Designing a minibinder against a Lactococcus 3-demethylubiquinone-9 3-methyltransferase

The target is a 3-demethylubiquinone-9 3-methyltransferase from Lactococcus, or possibly one domain of it. The site consists mostly of beta strands, with an edge open to backbone pairing and an aromatic loop nearby. All structures and binding outcomes here are computed, not measured.

Target sequence: MSILLDLNSEDKEAMAEAQEFWNHLSDSGKVTINMPFEEQFWGGAMGDFTDKYGVRWMLHAQPYSKLGEM

Starting binder, 81 residues: SINVFVEDPEQQKENEKMFKRFLKKTKKRVKKVRKKNGGKATKKEIAKVMKEVQKEEAKGDPKKYIIMSMQPPYVYKDVLQ

Structure prediction before any mutation:
Amino acid sequence: MSILLDLNSEDKEAMAEAQEFWNHLSDSGKVTINMPFEEQFWGGAMGDFTDKYGVRWMLHAQPYSKLGEM
Amino acid sequence: SINVFVEDPEQQKENEKMFKRFLKKTKKRVKKVRKKNGGKATKKEIAKVMKEVQKEEAKGDPKKYIIMSMQPPYVYKDVLQ
């Protein structure tokens, strides 16, 4: 079972909250960081961790104004 | 706002099949780009192909498009070569 979190990187408040959430998790030592929350070459930022109950969480941020363009 | 998607085991299997098809198509098209460019494709060109194939495989379903974009970087290793 996985939980997928996707947010609009253009929403600066949501982005700040997500980054702060990630930093607290990473600093806590209470989760297993599988991939650090970092920007990828195709655009967007992606990270994932496994919580103490074994649930995998994936955090993804991308600019929503650009969805469907290209 | 944050969009939340829950993947149960059955949905996970379906998403994996969709993603594997996306990777196969993307790799094939990147190969064609490399042939046109004398053996090279830029990261920009590869990202453009990835987005085009994602749109095709999503078949107009925004949920599928988002899910395909949420794959870890290591699964793109074959495309990046």

At the start, N3, F5 and E7 in the binder's strand pair through their backbones with target D6, L4 and S2. The binder's second helix lies against the target's loop aromatics, F41 and W42. From its third helix, M70 reaches target L4, M46, M58 and H60.

The first mutant, I2A+K43I, ranks worse than the start. Binder I2, just before the strand, originally rests on target L5, and K43 in the second helix on target F41. The mutant cannot be placed reliably on the target, so there are no new contacts to read, and neither edit can be singled out.

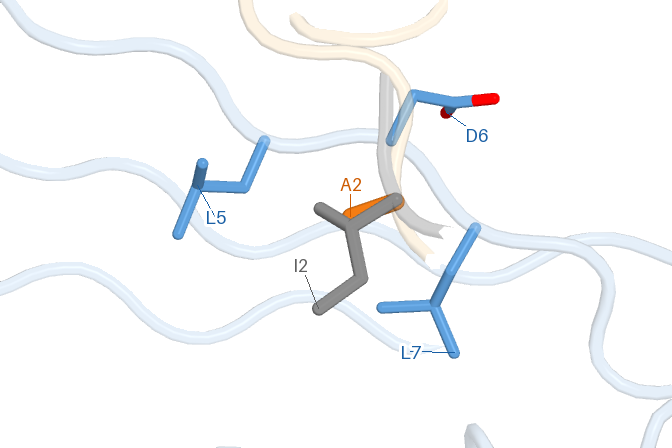
I2A beside target L5, D6 and L7, with the old side chain gray, the new one orange and target residues blue. Throughout, dashed lines are the polar contacts of just the one model drawn; only those that persist from model to model count as bonds in the text.

E16Q, in the first helix, is predicted to be harmless but no help. Neither side chain keeps a hold on the target, which may be why removing the charge matters little. The starting design stays.

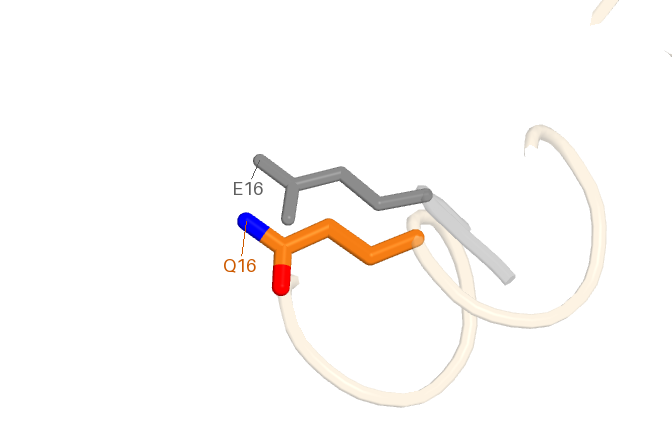
E16Q, with no target residue near enough to draw.

K43R+Y74L also ranks about level with the start and is set aside. Arginine, like lysine, offers a long aliphatic stem, and it keeps the contact with target F41. Binder Y74 in the third helix only grazes target M35 and R56 in this pose, so probably little is lost when leucine fails to engage them.

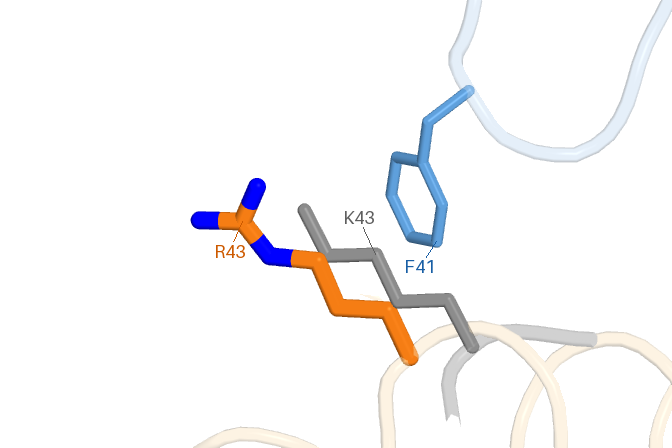
K43R beside target F41.

With F5L+I46Q, predicted affinity decreases. Binder F5 had covered target L4, and I46 in the second helix had met target F41; the mutant has no dependable pose. Shrinking one hydrophobic side chain and making the other polar plausibly loosens both patches, though their shares are unknown.

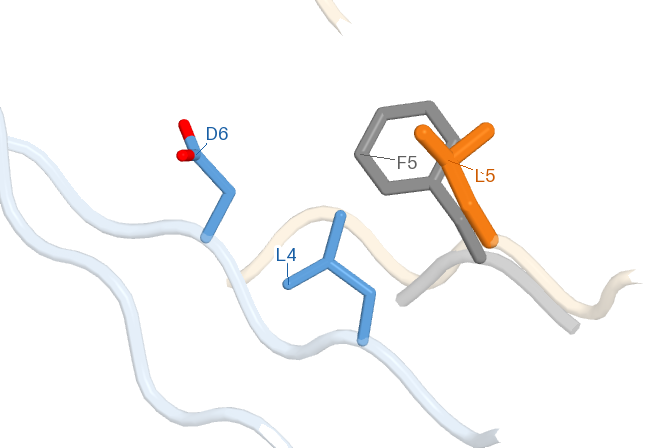
F5L beside target L4 and D6.

P72Q is predicted to bind far better and becomes the best design so far. The proline, in the third helix, lay against target M35, whereas glutamine lies against target W42 and hydrogen bonds to it. The second helix adjusts too: binder K51 leaves target M70 to bond with the W42 backbone, and binder A47 gains contact with target F41 as I46 loses it. The gain likely comes from adding polar bonds to the packing around the tryptophan, though removing a proline may also relax the helix.

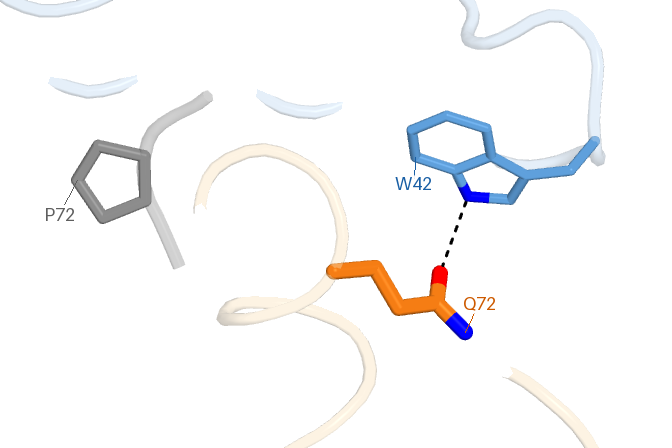
P72Q beside target W42, with the old binder laid onto the new pose.

Adding K64L leaves predicted affinity about unchanged, and the edit is not kept. Neither lysine nor leucine at this third-helix position makes lasting contact with the target, so the extra hydrophobic surface seems to have no partner.

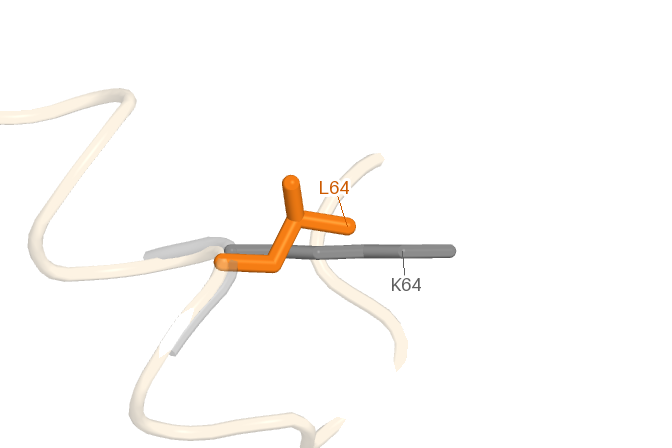
K64L, with no target residue near enough to draw.

I66L+I67R is expected to be a stronger binder, and both third-helix edits join P72Q in the best design so far. Leucine keeps the contact with target D6. Binder I67 only brushed target L4, while the longer arginine reaches target M58. Elsewhere, binder E7 regains contact with target L4, and Q12 in the first helix settles against target M1 and hydrogen bonds to its backbone. Either edit, or both, could be responsible.

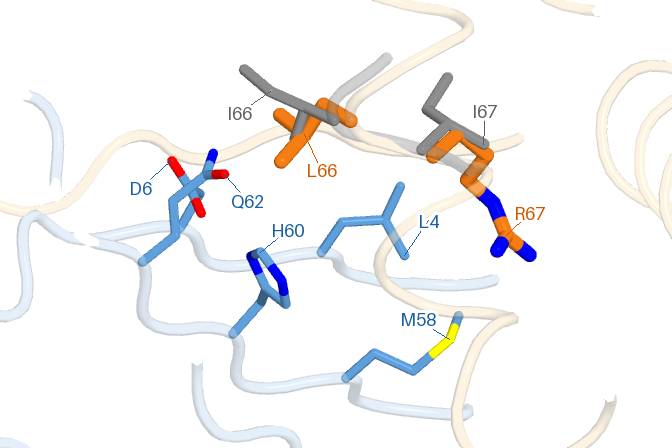
I66L+I67R among target L4, D6, M58, H60 and Q62.

Q12R+L66I ranks far worse than that design. Binder Q12 had hydrogen bonded to target S2 and the M1 backbone, but arginine finds no stable partner. The restored I66 still meets target D6 and adds target L67. Releasing the target's N terminus is a plausible cause, although the reversion at position 66 may contribute.

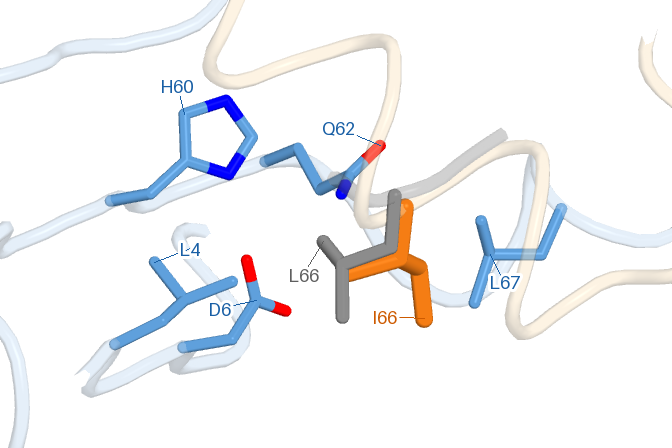
L66I among target L4, D6, H60, Q62 and L67.

M50W is predicted to be very harmful. The methionine, in the second helix, sits against target W42. Tryptophan loses that contact and gains no steady one, while binder A47 comes off target F41. A bulky, rigid ring probably cannot fit where the flexible chain did.

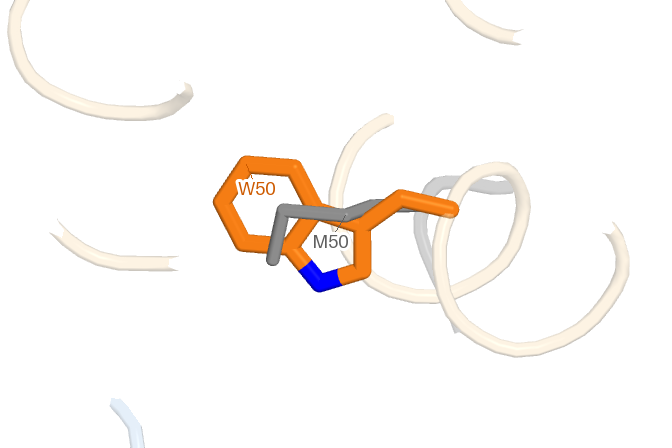
M50W, with the old binder laid onto the new pose and no target residue near enough to draw.

Predicted affinity decreases sharply with E7N. Asparagine preserves the strand pairing with target S2 and even adds a hydrogen bond to it, but no longer reaches target L4. Binder Q12 also loses its bond to the target M1 backbone. Glutamate's length or charge may help organize this end of the interface.

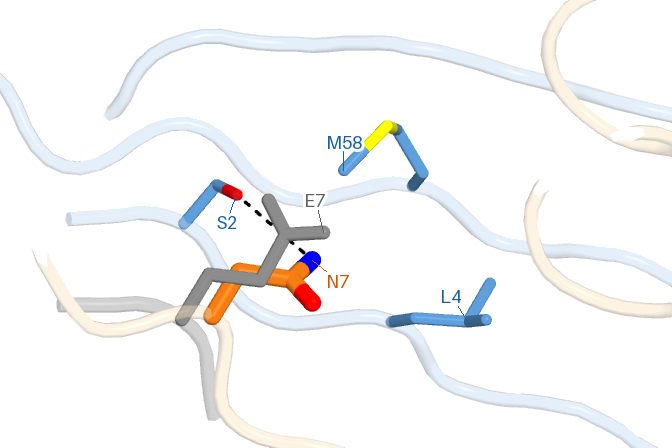
E7N beside target S2, L4 and M58.

F5Y is expected to be a weaker binder. Tyrosine keeps both the backbone pairing and the packing with target L4, so the contacts offer little explanation. The added hydroxyl may be poorly accommodated.

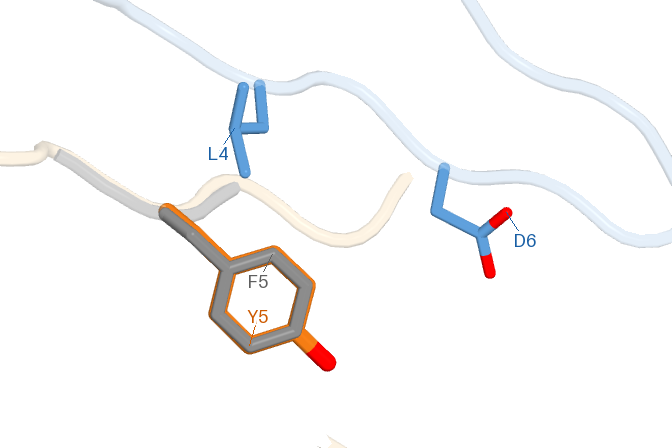
F5Y beside target L4 and D6.

E7W+Q12Y is predicted to bind far worse. Tryptophan retains the contacts with target S2 and L4 and adds M58, while tyrosine gives up the glutamine's hold on target M1 and S2. The broader packing apparently cannot make up for losing the glutamate, the glutamine or both.

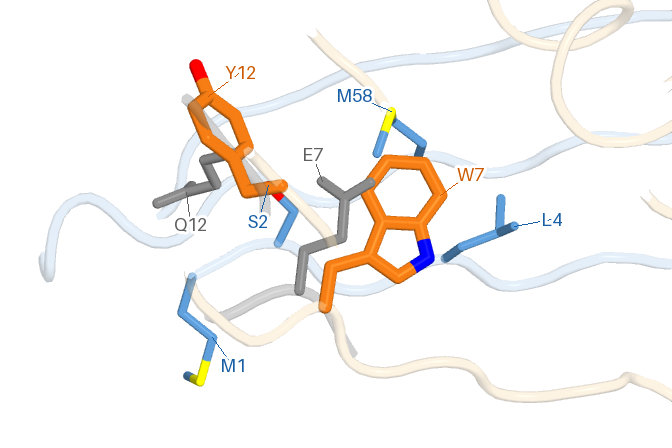
E7W+Q12Y among target M1, S2, L4 and M58.

F5R+M70Q ranks far worse than the best design so far. Arginine keeps the backbone pairing but no longer covers target L4. Glutamine still touches target L4 and H60, placing an amide where binder M70 offered a nonpolar chain, and binder Q12 leaves target M1. Both edits make the surroundings of L4 more polar, which probably suits a leucine poorly.

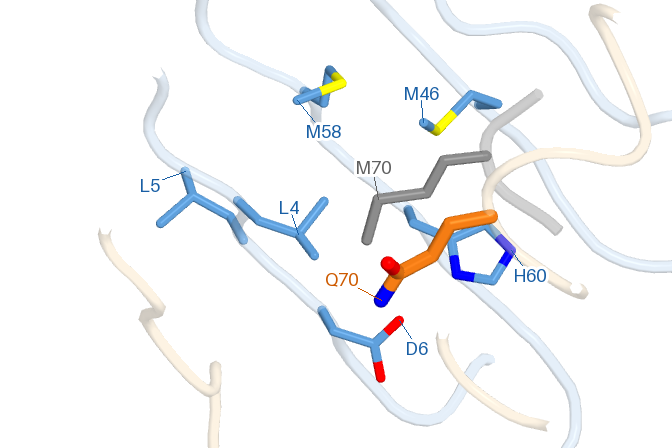
M70Q among target L4, L5, D6, M46, M58 and H60.

E7V brings a large decrease in predicted affinity. Valine makes the same contacts with target S2 and L4 as glutamate, yet binder Q12 lets go of target M1 and S2. As with asparagine, the damage may be indirect, with the glutamate needed to keep Q12 in place.

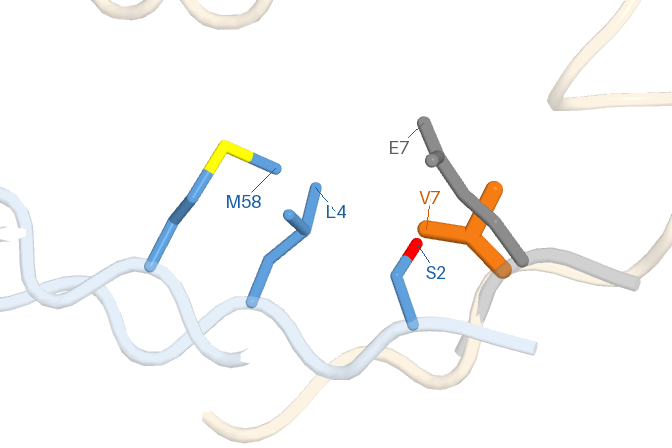
E7V beside target S2, L4 and M58.

R67W is predicted to be strongly harmful. Arginine lay against target M58, whereas tryptophan only skims target L4, and binder Q12 again parts from target M1. Isoleucine also fell short of M58, which suggests that a long, flexible and perhaps charged side chain serves better here than hydrophobic bulk.

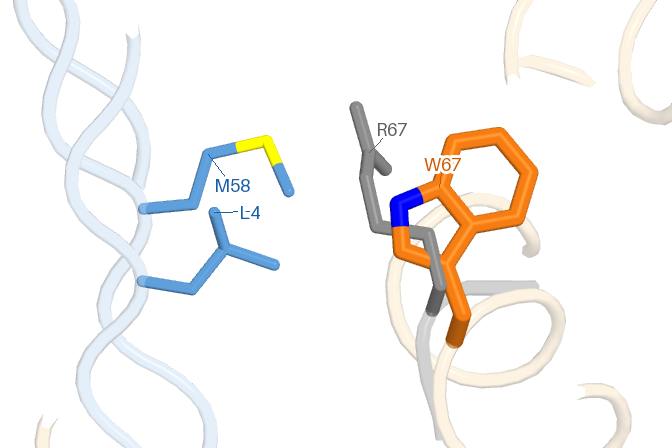
R67W beside target L4 and M58.

Y74E is expected to be a much weaker binder. In the best design so far, binder Y74 rests on target M35 and hydrogen bonds to target D48. Glutamate does neither, and D48 may repel it. Leucine was tolerated here alongside K43R, but that was in the starting design, where the tyrosine was hardly engaged.

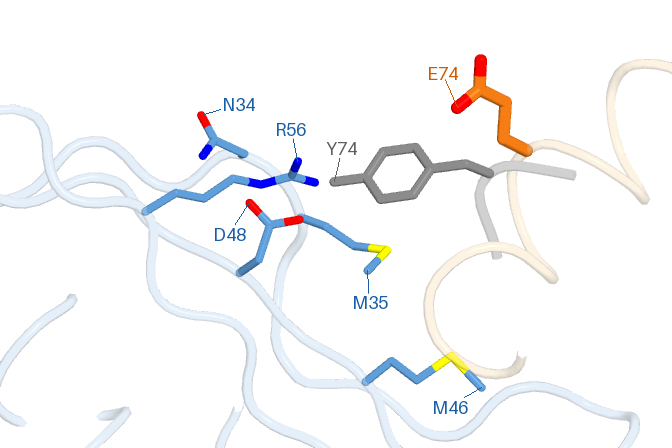
Y74E among target N34, M35, M46, D48 and R56.

The best design overall is I66L+I67R+P72Q, which ranks far better than the start and has a confidently predicted interface.

Final sequence: SINVFVEDPEQQKENEKMFKRFLKKTKKRVKKVRKKNGGKATKKEIAKVMKEVQKEEAKGDPKKYLRMSMQQPYVYKDVLQ

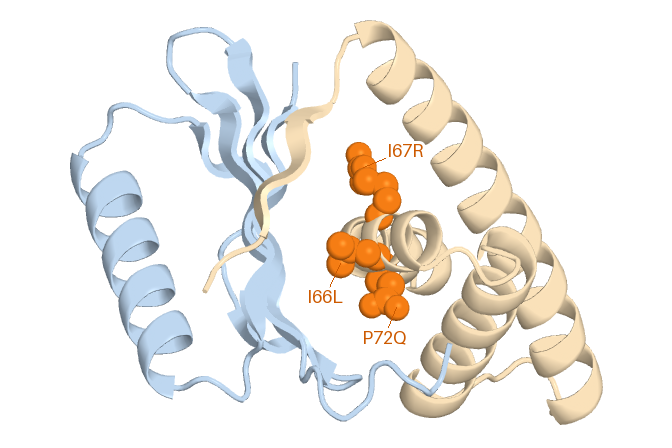
The whole final complex, with the target pale blue, the binder pale orange and the side chains of I66L+I67R+P72Q as orange spheres.

Against this target, the predictions favor a binder strand paired with target S2, L4 and D6, carrying phenylalanine at position 5 and glutamate at 7, with glutamine at 12 bonding to the target's N terminus. At target W42, they favor a flexible methionine at binder position 50 and hydrogen bonds from K51 and Q72. Across the target's strands, the preferred third helix has L66 on target D6, a long arginine at 67 on M58, a nonpolar methionine at 70 on L4 and H60, and a tyrosine at 74 spanning M35 and D48. The evidence for positions 12, 66 and 70 comes only from contacts and paired edits.

The predictions disfavor tryptophan at binder positions 50 and 67, an acid facing target D48, more polar replacements for the F5 and M70 pair, and edits that loosen binder Q12 from target M1. Binder positions 16 and 64 lie off the interface and appear indifferent to the edits tried.